Student: What catches my eye at this site is an arginine on a helix, next to a hydrophobic patch of valines. The target is an Hpt domain protein from Pirellulaceae.

Target sequence: MNPTPNSLPDLRQLNQRLALHGVRVQAFLDGLTPRLDQLVRAVAEGNMAEVGRTSHFIHRCCDVYGYDDLAVKAGEVCQAAAACESMEVVGRKVVRLVGAFGRTSEGGQVTMAT

Starting nanobody, numbered sequentially along its chain: DVQLVESGGGLVQAGGSLGLSCAASGTISNIDAEGWYRQAPGKQREMVATSLLGRYAIYADSAKGRFTISRDNAKNTVYLQMNSLKPEDTAVYYCNYLKILDSGDDYDYWGQGTQVTVSS

Predicted starting complex, target first:
Amino acid sequence: MNPTPNSLPDLRQLNQRLALHGVRVQAFLDGLTPRLDQLVRAVAEGNMAEVGRTSHFIHRCCDVYGYDDLAVKAGEVCQAAAACESMEVVGRKVVRLVGAFGRTSEGGQVTMAT
Amino acid sequence: DVQLVESGGGLVQAGGSLGLSCAASGTISNIDAEGWYRQAPGKQREMVATSLLGRYAIYADSAKGRFTISRDNAKNTVYLQMNSLKPEDTAVYYCNYLKILDSGDDYDYWGQGTQVTVSS
């Protein structure tokens, strides 16, 4: 099969866009990892203000990038922090967010640098 | 379906040490949080120690520096090492596992509890 240059999609350009999209997706997910680690550490330290700020940042980023499940779960952390729920409750919501991150990232396993 | 079997409770003198174990039966390959809670007579149940992702530990202020949570993945067992025990540590201690399935559903599993009594 030998497509003409002007009548079919440019498969090289499409492959380049898919590769660039994959790189952008992976770069976004890689950039979330230290924020998730920061969030879990803030829970372990009892720093609710930091939990609130970091979860809000994650929520906004995930919403902008269209990662709806991550955005919902990050929002739940932020809301629990604002409601002054116990750190145990907040921490378990953070674990659910980390689980969702693992399901979203390639490979399907949660692999936090923790 | 996961069943939790706690052991290690008992009577100990103030200043002593006690190790609790919580062994899980069944399939627990996706345990994402585990913890120890306690309930003293007339009080609400409170968190003592929680381990997140098998690495980050949260301790109640009353337990920091004295208690250590740990996990043996090969044995599907979580431990609570309690040192420098005080009479106010007297309570029924419960273990908890939070398992998050690949589907995203989660389940909380609780043990039946084990009595810890610290005499003065």
């Amino acid at each position: 099969m030998n497509p003409t240059p002007n009548s079919l999609p440019d498969l090289r350009q499409l492959n380049q866009r898919l590769a660039l999209h994959g790189v952008r997706v992976q770069a976004f997910l890689d950039g979330l990892t230290p924020r998730l680690d920061q969030l879990v550490r803030a829970v372990a330290e009892g720093n609710m203000a930091e939990v609130g700020r970091t979860s809000h940042f994650i929520h906004r980023c995930c919403d902008v990038y269209g990662y709806d499940d991550l955005a919902v779960k990050a929002g739940e952390v932020c809301q629990a922090a604002a409601a002054c729920e116990s750190m145990e409750v907040v921490g378990r919501k953070v674990v659910r967010l980390v689980g969702a991150f693992g399901r979203t990232s390639e490979g399907g396993q949660v692999t936090m640098a923790t | 379906d996961v069943q939790l079997v706690e052991s290690g409770g008992g009577l100990v003198q103030a200043g002593g040490s006690l190790g609790l174990s919580c062994a899980a039966s069944g399939t627990i390959s996706n345990i994402d949080a585990e913890g120890w809670y306690r309930q003293a007579p007339g009080k609400q149940r409170e968190m003592v120690a929680t381990s997140l992702l098998g690495r980050y530990a949260i301790y109640a202020d009353s337990a920091k520096g004295r208690f250590t949570i740990s996990r043996d993945n090969a044995k599907n067992t979580v431990y609570l090492q309690m040192n420098s025990l005080k009479p106010e540590d007297t309570a029924v201690y419960y273990c908890n596992y939070l398992k998050i399935l690949d589907s995203g559903d989660d389940y909380d599993y609780w043990g039946q509890g084990t009595q810890v009594t610290v005499s003065s």

Tutor: That is the target's Arg92, which initially meets binder Asn96, Leu98 and Asp108 in CDR3, while CDR2 lies across the target's Val40 and Val43. Every structure and binding effect here is a computer prediction, with nothing measured. Each variant is compared with the best design so far, the baseline.

Student: What does I100N do in CDR3?

Tutor: It is expected to hurt. Ile100 rests against the target's Val95 and Arg96, and with asparagine there is no reliable docking. Losing that nonpolar cover may cost too much in this background.

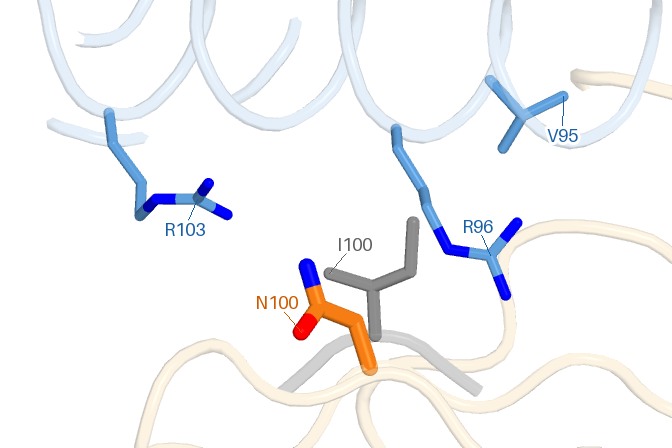
I100N overlaid on the earlier pose near target Val95, Arg96 and Arg103, with old side chains gray, new ones orange and target residues blue. Dashes in these pictures mark polar contacts in a single prediction; the discussion ignores those that don't recur across predictions.

Student: And L98W, I100N and D102P together, all in CDR3?

Tutor: The modelled interaction gets stronger, and this becomes the baseline. Trp98 keeps leucine's contacts with target Arg92 and Arg96 and adds Val95, which Asn100 gives up. Pro102 settles against target Arg103, and framework Tyr37 gains a hydrogen bond to Arg92. The large ring may replace the cover isoleucine supplied, though no single substitution can be credited.

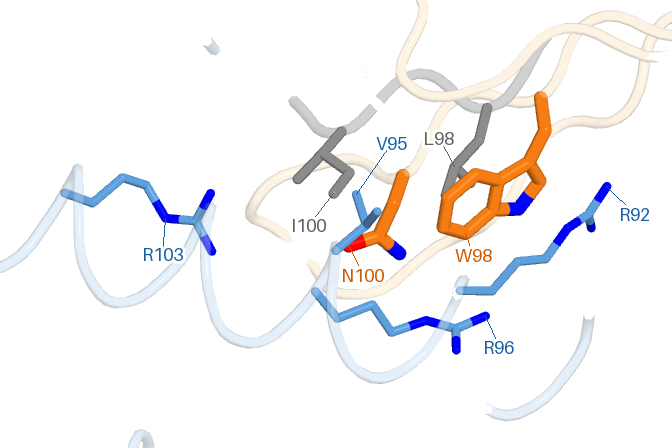
L98W and I100N beside target Arg92, Val95, Arg96 and Arg103.

Student: What about R55E in CDR2, with P102S and D106R?

Tutor: They are expected to hurt badly, leaving no dependable pose. Binder Asp106 had a salt bridge with target Arg96, so arginine there plausibly brings repulsion. Removing Pro102 from target Arg103, or reversing the charge of the binder's peripheral Arg55, could also contribute.

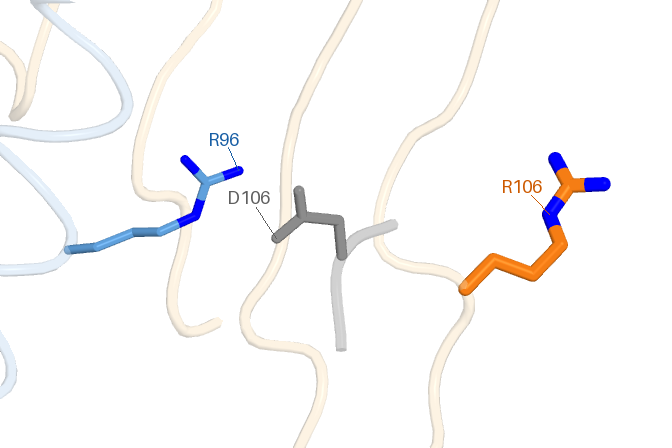
D106R overlaid on the earlier pose, with target Arg96.

Student: How does I58G fare in CDR2?

Tutor: It is expected to help, and we carry it forward. Ile58 lay against target Val43 and Met87, whereas glycine only grazes Ala44 and Met87. Binder Leu52 trades target Gly91 and Val95 for Val40 and Val43, and Leu53 gains Val40, although Tyr37 loses its bond to Arg92. Removing the side chain may let the loop seat better.

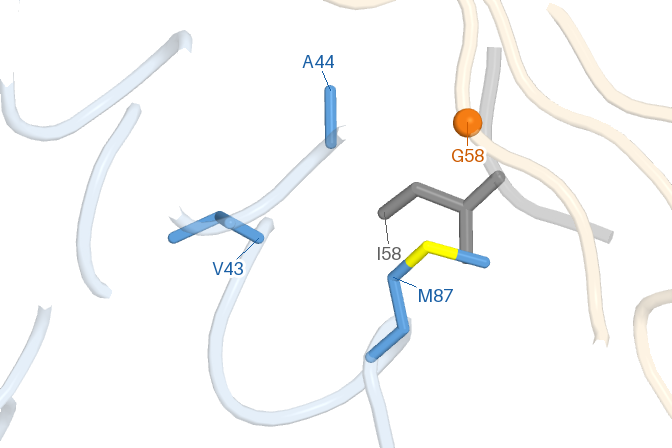
I58G near target Val43, Ala44 and Met87.

Student: Suppose we combine D32F in CDR1 with Y56T and Y59F in CDR2.

Tutor: The modelled interaction gets much weaker, with no convincing placement. Binder Tyr56 hydrogen-bonded to target Asp37 and covered Val40 and Arg41, a span threonine probably cannot match. Binder Asp32 also touched target Val95, and Tyr59 skimmed Ala44 and Met87, so the blame may be shared.

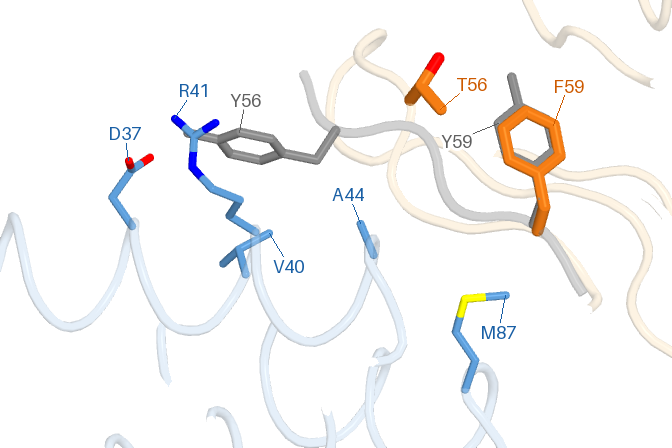
Y56T and Y59F overlaid on the earlier pose, with target Asp37, Val40, Arg41, Ala44 and Met87.

Student: What about Y56R alone?

Tutor: Expect it to hurt a great deal. The pose shifts, and arginine merely brushes target Ala44, losing tyrosine's contacts with Asp37, Val40 and Arg41. Binder Leu52 leaves Val40 too. A positive charge near an aspartate apparently cannot replace a flat ring tipped with a hydroxyl.

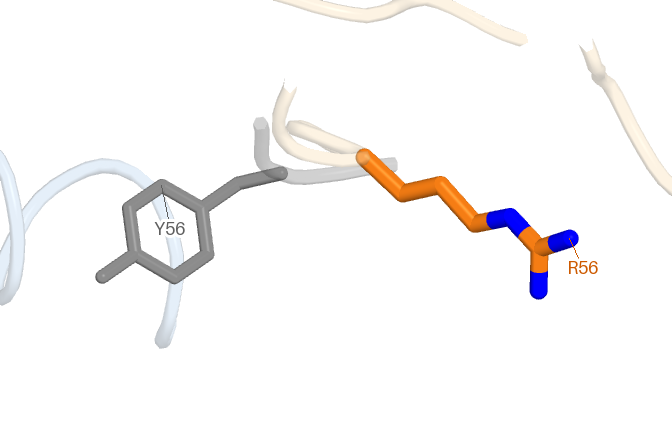
Y56R, with the old binder overlaid on the new pose.

Student: And L101G in CDR3?

Tutor: The modelled interaction is essentially unchanged, so the baseline stays. Neither residue holds a steady contact with the target. Binder Asn100 gains a hydrogen bond to target Arg96 and Asp106 a salt bridge to Arg92, while Pro102 leaves Arg103, changes that may offset one another.

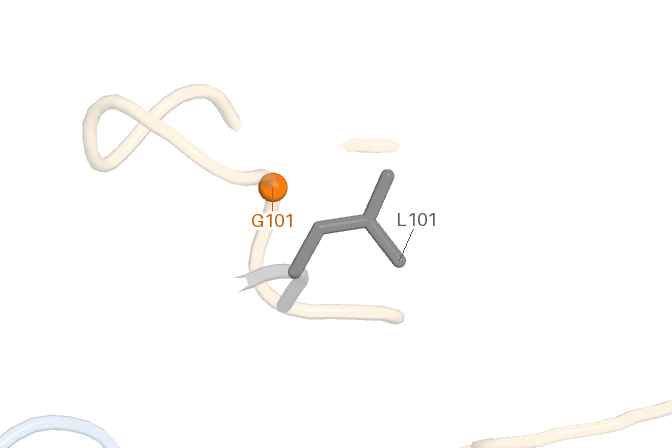
Close-up of L101G in the binder.

Student: What happens with D32N, L52Y and N100T?

Tutor: The modelled interaction weakens. Tyr52 keeps target Val43 and adds Ala44 and Gly91, but loses Val40. Asn32 recedes from target Val95, while Thr100 still touches Arg96. Framework Met47 loses target Glu88, and Lys64 its hydrogen bond to the Glu45 backbone. Tyrosine's bulk may unsettle the fit, but it isn't tested alone.

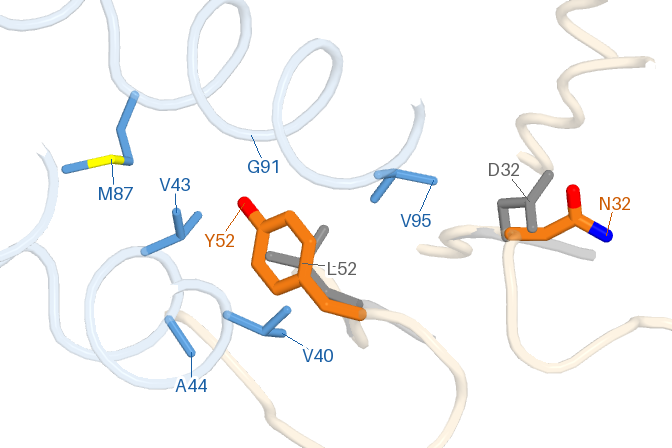
L52Y and D32N with target Val40, Val43, Ala44, Met87, Gly91 and Val95.

Student: How about R55W?

Tutor: A large drop in the modelled interaction follows, and no trustworthy pose emerges. Arg55 only just reaches target Asp37 in this baseline, so the contacts don't explain the size of the loss. Its positive charge may matter near that aspartate.

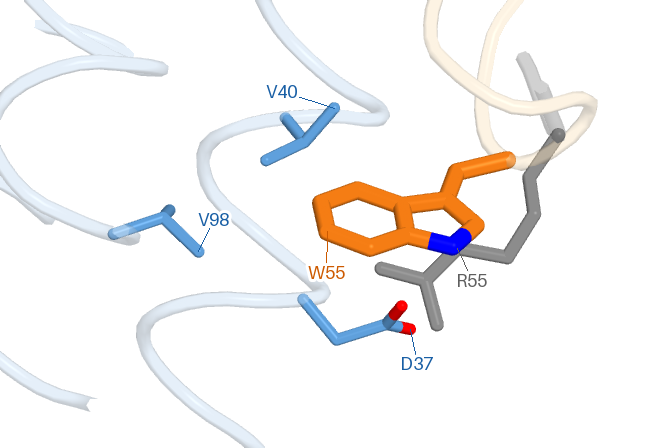
R55W overlaid on the earlier pose near target Asp37, Val40 and Val98.

Student: And Y59A with P102Y and D108Q?

Tutor: That set is expected to hurt severely, and the docking becomes uncertain. Neutral glutamine cannot preserve binder Asp108's salt bridge to target Arg92. A bulky ring also replaces Pro102 against target Arg103, and Tyr59, at the fringe, loses its ring. Their effects cannot be separated.

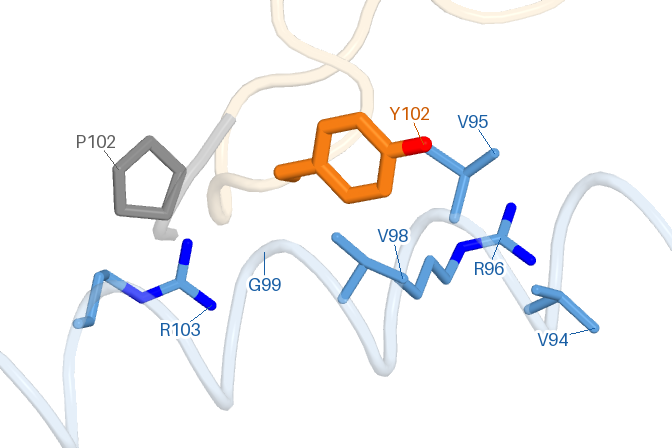
P102Y overlaid on the earlier pose, with target Val95, Arg96, Gly99 and Arg103.

Student: What does G58R do?

Tutor: It makes the modelled interaction far weaker. Arginine does press against target Ala44 and Met87 and forms a salt bridge with Glu88. However, binder Met47 loses Glu88, Tyr56 no longer packs against Asp37, and Lys64 releases Glu45. The new contacts seem to come at the expense of the surrounding fit.

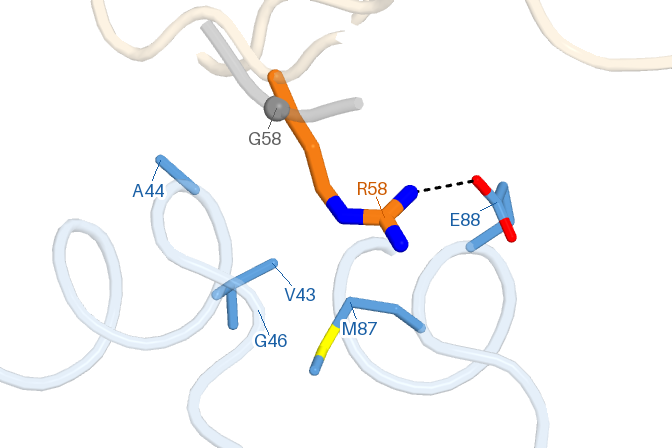
G58R among target Val43, Ala44, Met87 and Glu88.

Student: What if L53V and G58P in CDR2 accompany P102E?

Tutor: They are expected to hurt greatly, with no settled pose. Binder Leu53 spans target Val40, Val95 and Val98, where valine may fall short. Proline also constrains the backbone at position 58, and glutamate replaces the ring that met target Arg103. Any of these could be responsible.

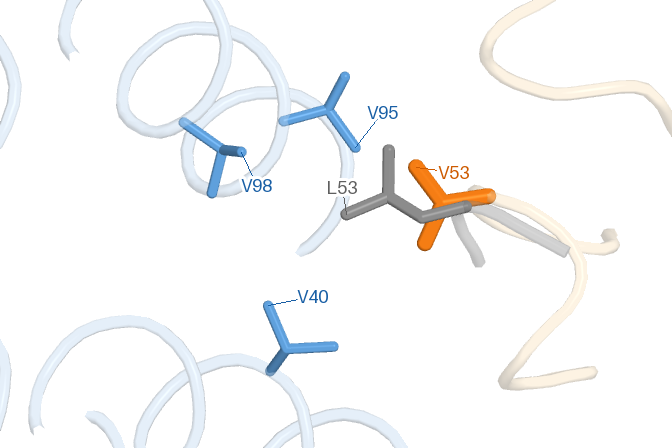
L53V beside target Val40, Val95 and Val98.

Student: And G58N by itself?

Tutor: The modelled interaction weakens sharply, and the binder cannot be placed with confidence. Glycine sits just off target Ala44 and Met87, so perhaps even a modest, uncharged side chain crowds that spot.

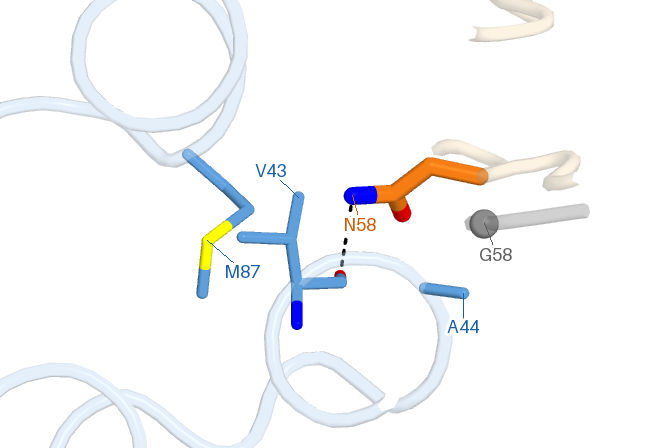
G58N near target Val43, Ala44 and Met87.

Student: What about L52E?

Tutor: It is expected to hurt heavily, giving no credible pose. Leucine covers target Val40 and Val43. Glutamate would probably have to shed water against those nonpolar side chains without a partner for its charge.

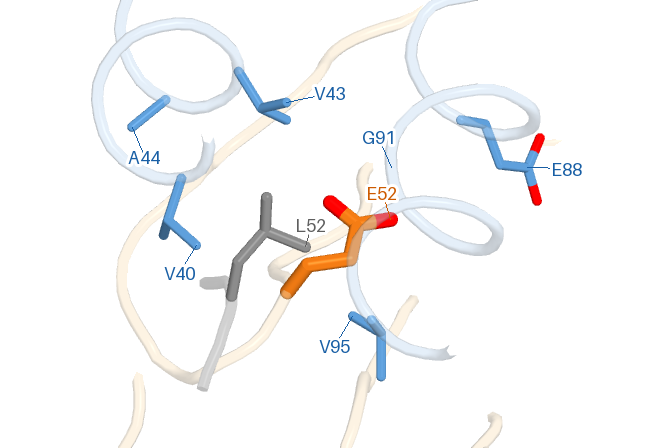
L52E with target Val40, Val43, Ala44, Glu88, Gly91 and Val95.

Student: How does Y56N compare?

Tutor: The modelled interaction is much weaker. Asparagine touches target Ala44 in place of Asp37, Val40 and Arg41, and binder Leu52 slips from Val40 and Val43 to Val95. As with arginine, hydrogen-bonding ability without the ring seems insufficient.

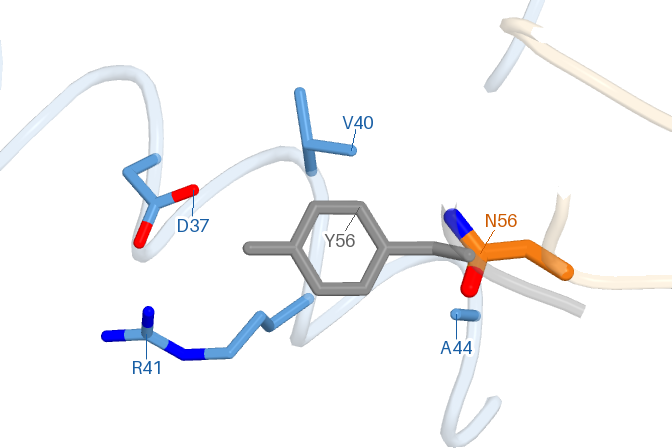
Y56N beside target Asp37, Val40, Arg41 and Ala44.

Student: And G58D?

Tutor: It is expected to hurt substantially. Aspartate barely reaches target Met87 and Glu88, and the pose moves. Framework Tyr37 and Met47 stop packing on Glu88, though Thr50 picks it up, and Leu52 loses target Val40. Repulsion from Glu88 may contribute, but positive and neutral side chains also fare poorly here, suggesting a need for space or glycine's flexibility.

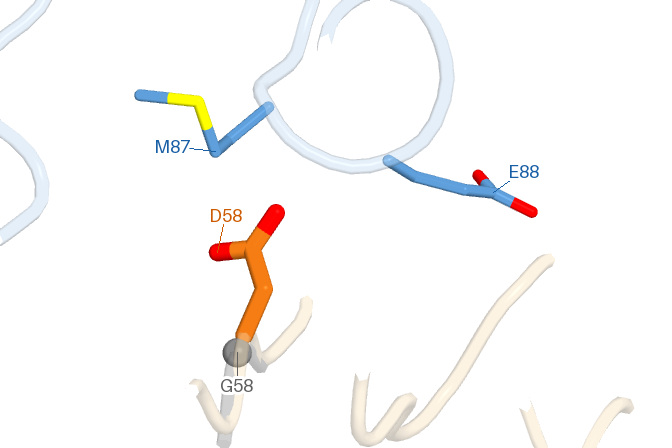
G58D near target Met87 and Glu88, with the old binder overlaid on the new pose.

Student: What comes of L52V, L53I and Y56K?

Tutor: A far weaker modelled interaction, without a reliable pose. All three original residues touch target Val40. Branching closer to the backbone may spoil the leucines' fit, while lysine lacks the ring that lay against target Asp37 and Arg41. Other replacements of Tyr56 make it a suspect, though the cause is not isolated.

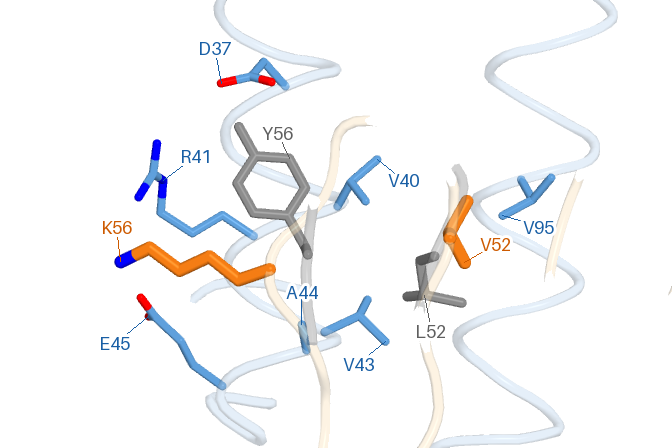
Y56K and L52V overlaid on the earlier pose, with target Asp37, Val40, Arg41, Val43 and Ala44.

Student: And D32N and E34M in CDR1, with W98F?

Tutor: These are expected to help, and they become the baseline. Phe98 keeps target Arg92 and Val95 but releases Arg96. Asn32 eases off Val95, and position 34 has no steady contact before or after. Binder Ile31 gains target Val95 and Gly99, and Met47 gains Met87, while contacts of Lys64, Asn100 and Pro102 are lost. Better nonpolar packing may outweigh those losses, but the credit belongs to the group.

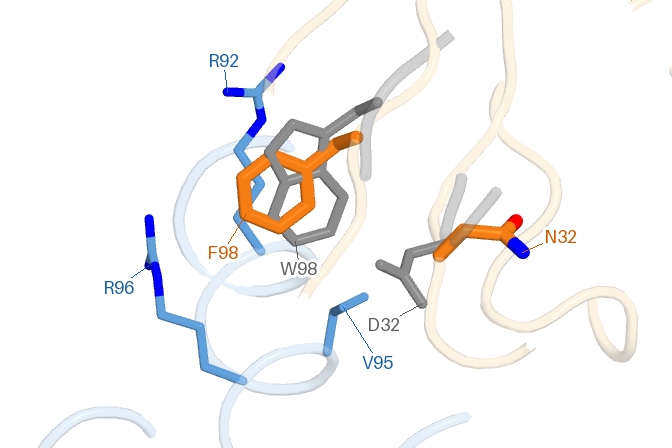
W98F and D32N with target Arg92, Val95 and Arg96.

Student: What about L52I, R55Y and D108N?

Tutor: The modelled interaction gets much weaker, and no pose is convincing. In this baseline, binder Arg55 forms a salt bridge with target Asp37, and Asp108 another with Arg92. Both charges disappear, while isoleucine reshapes the side chain covering target Val40, Val43, Ala44 and Gly91. All three may contribute.

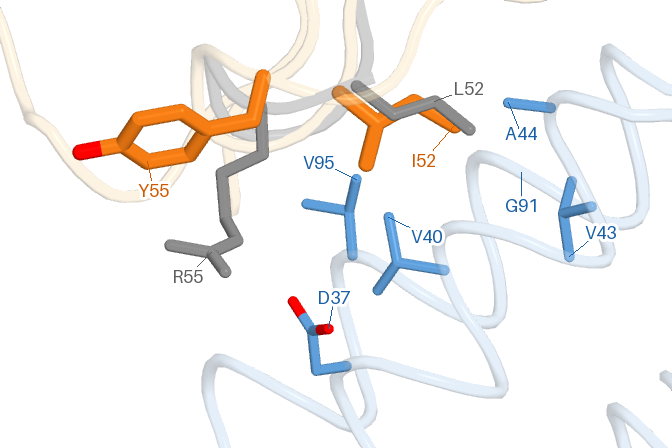
L52I and R55Y overlaid on the earlier pose, with target Asp37, Val40, Val43, Ala44, Gly91 and Val95.

Student: Which design is best overall?

Tutor: The one carrying D32N, E34M, I58G, L98F, I100N and D102P relative to the start. Its modelled interaction is far stronger, and its interface is predicted with confidence.

Final sequence: DVQLVESGGGLVQAGGSLGLSCAASGTISNINAMGWYRQAPGKQREMVATSLLGRYAGYADSAKGRFTISRDNAKNTVYLQMNSLKPEDTAVYYCNYFKNLPSGDDYDYWGQGTQVTVSS

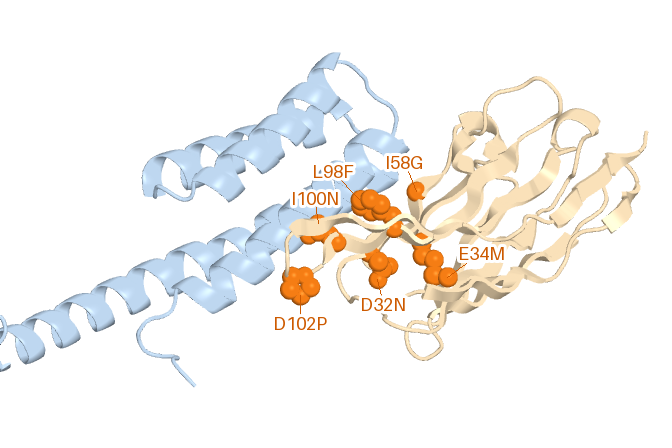
The final complex, with the target pale blue, the binder pale orange and side chains that differ from the start as orange spheres.

Student: So what does this target want from a binder?

Tutor: The predictions favor nonpolar cover for its valines: binder Leu52 over Val40 and Val43, Leu53 across Val40, Val95 and Val98, Ile31 on Val95, and an aromatic ring at binder position 98 against Arg92 and Val95. They favor tyrosine at binder position 56, offering both packing and a hydrogen bond to target Asp37, and glycine at 58.

Around that core, the preferred design matches charges. Binder Arg55 pairs with target Asp37, Asp106 with Arg96, and Asp108 with Arg92, although those two aspartates are only changed alongside other residues. Binder Tyr37 and Met47 meet target Glu88, Asn96 bonds to Arg92, and Asn100 and the Leu101 backbone bond to Arg103.

The predictions argue against a negative charge at binder position 52, tryptophan at 55, losing the ring at 56, and adding a side chain at 58, even one that makes a new salt bridge.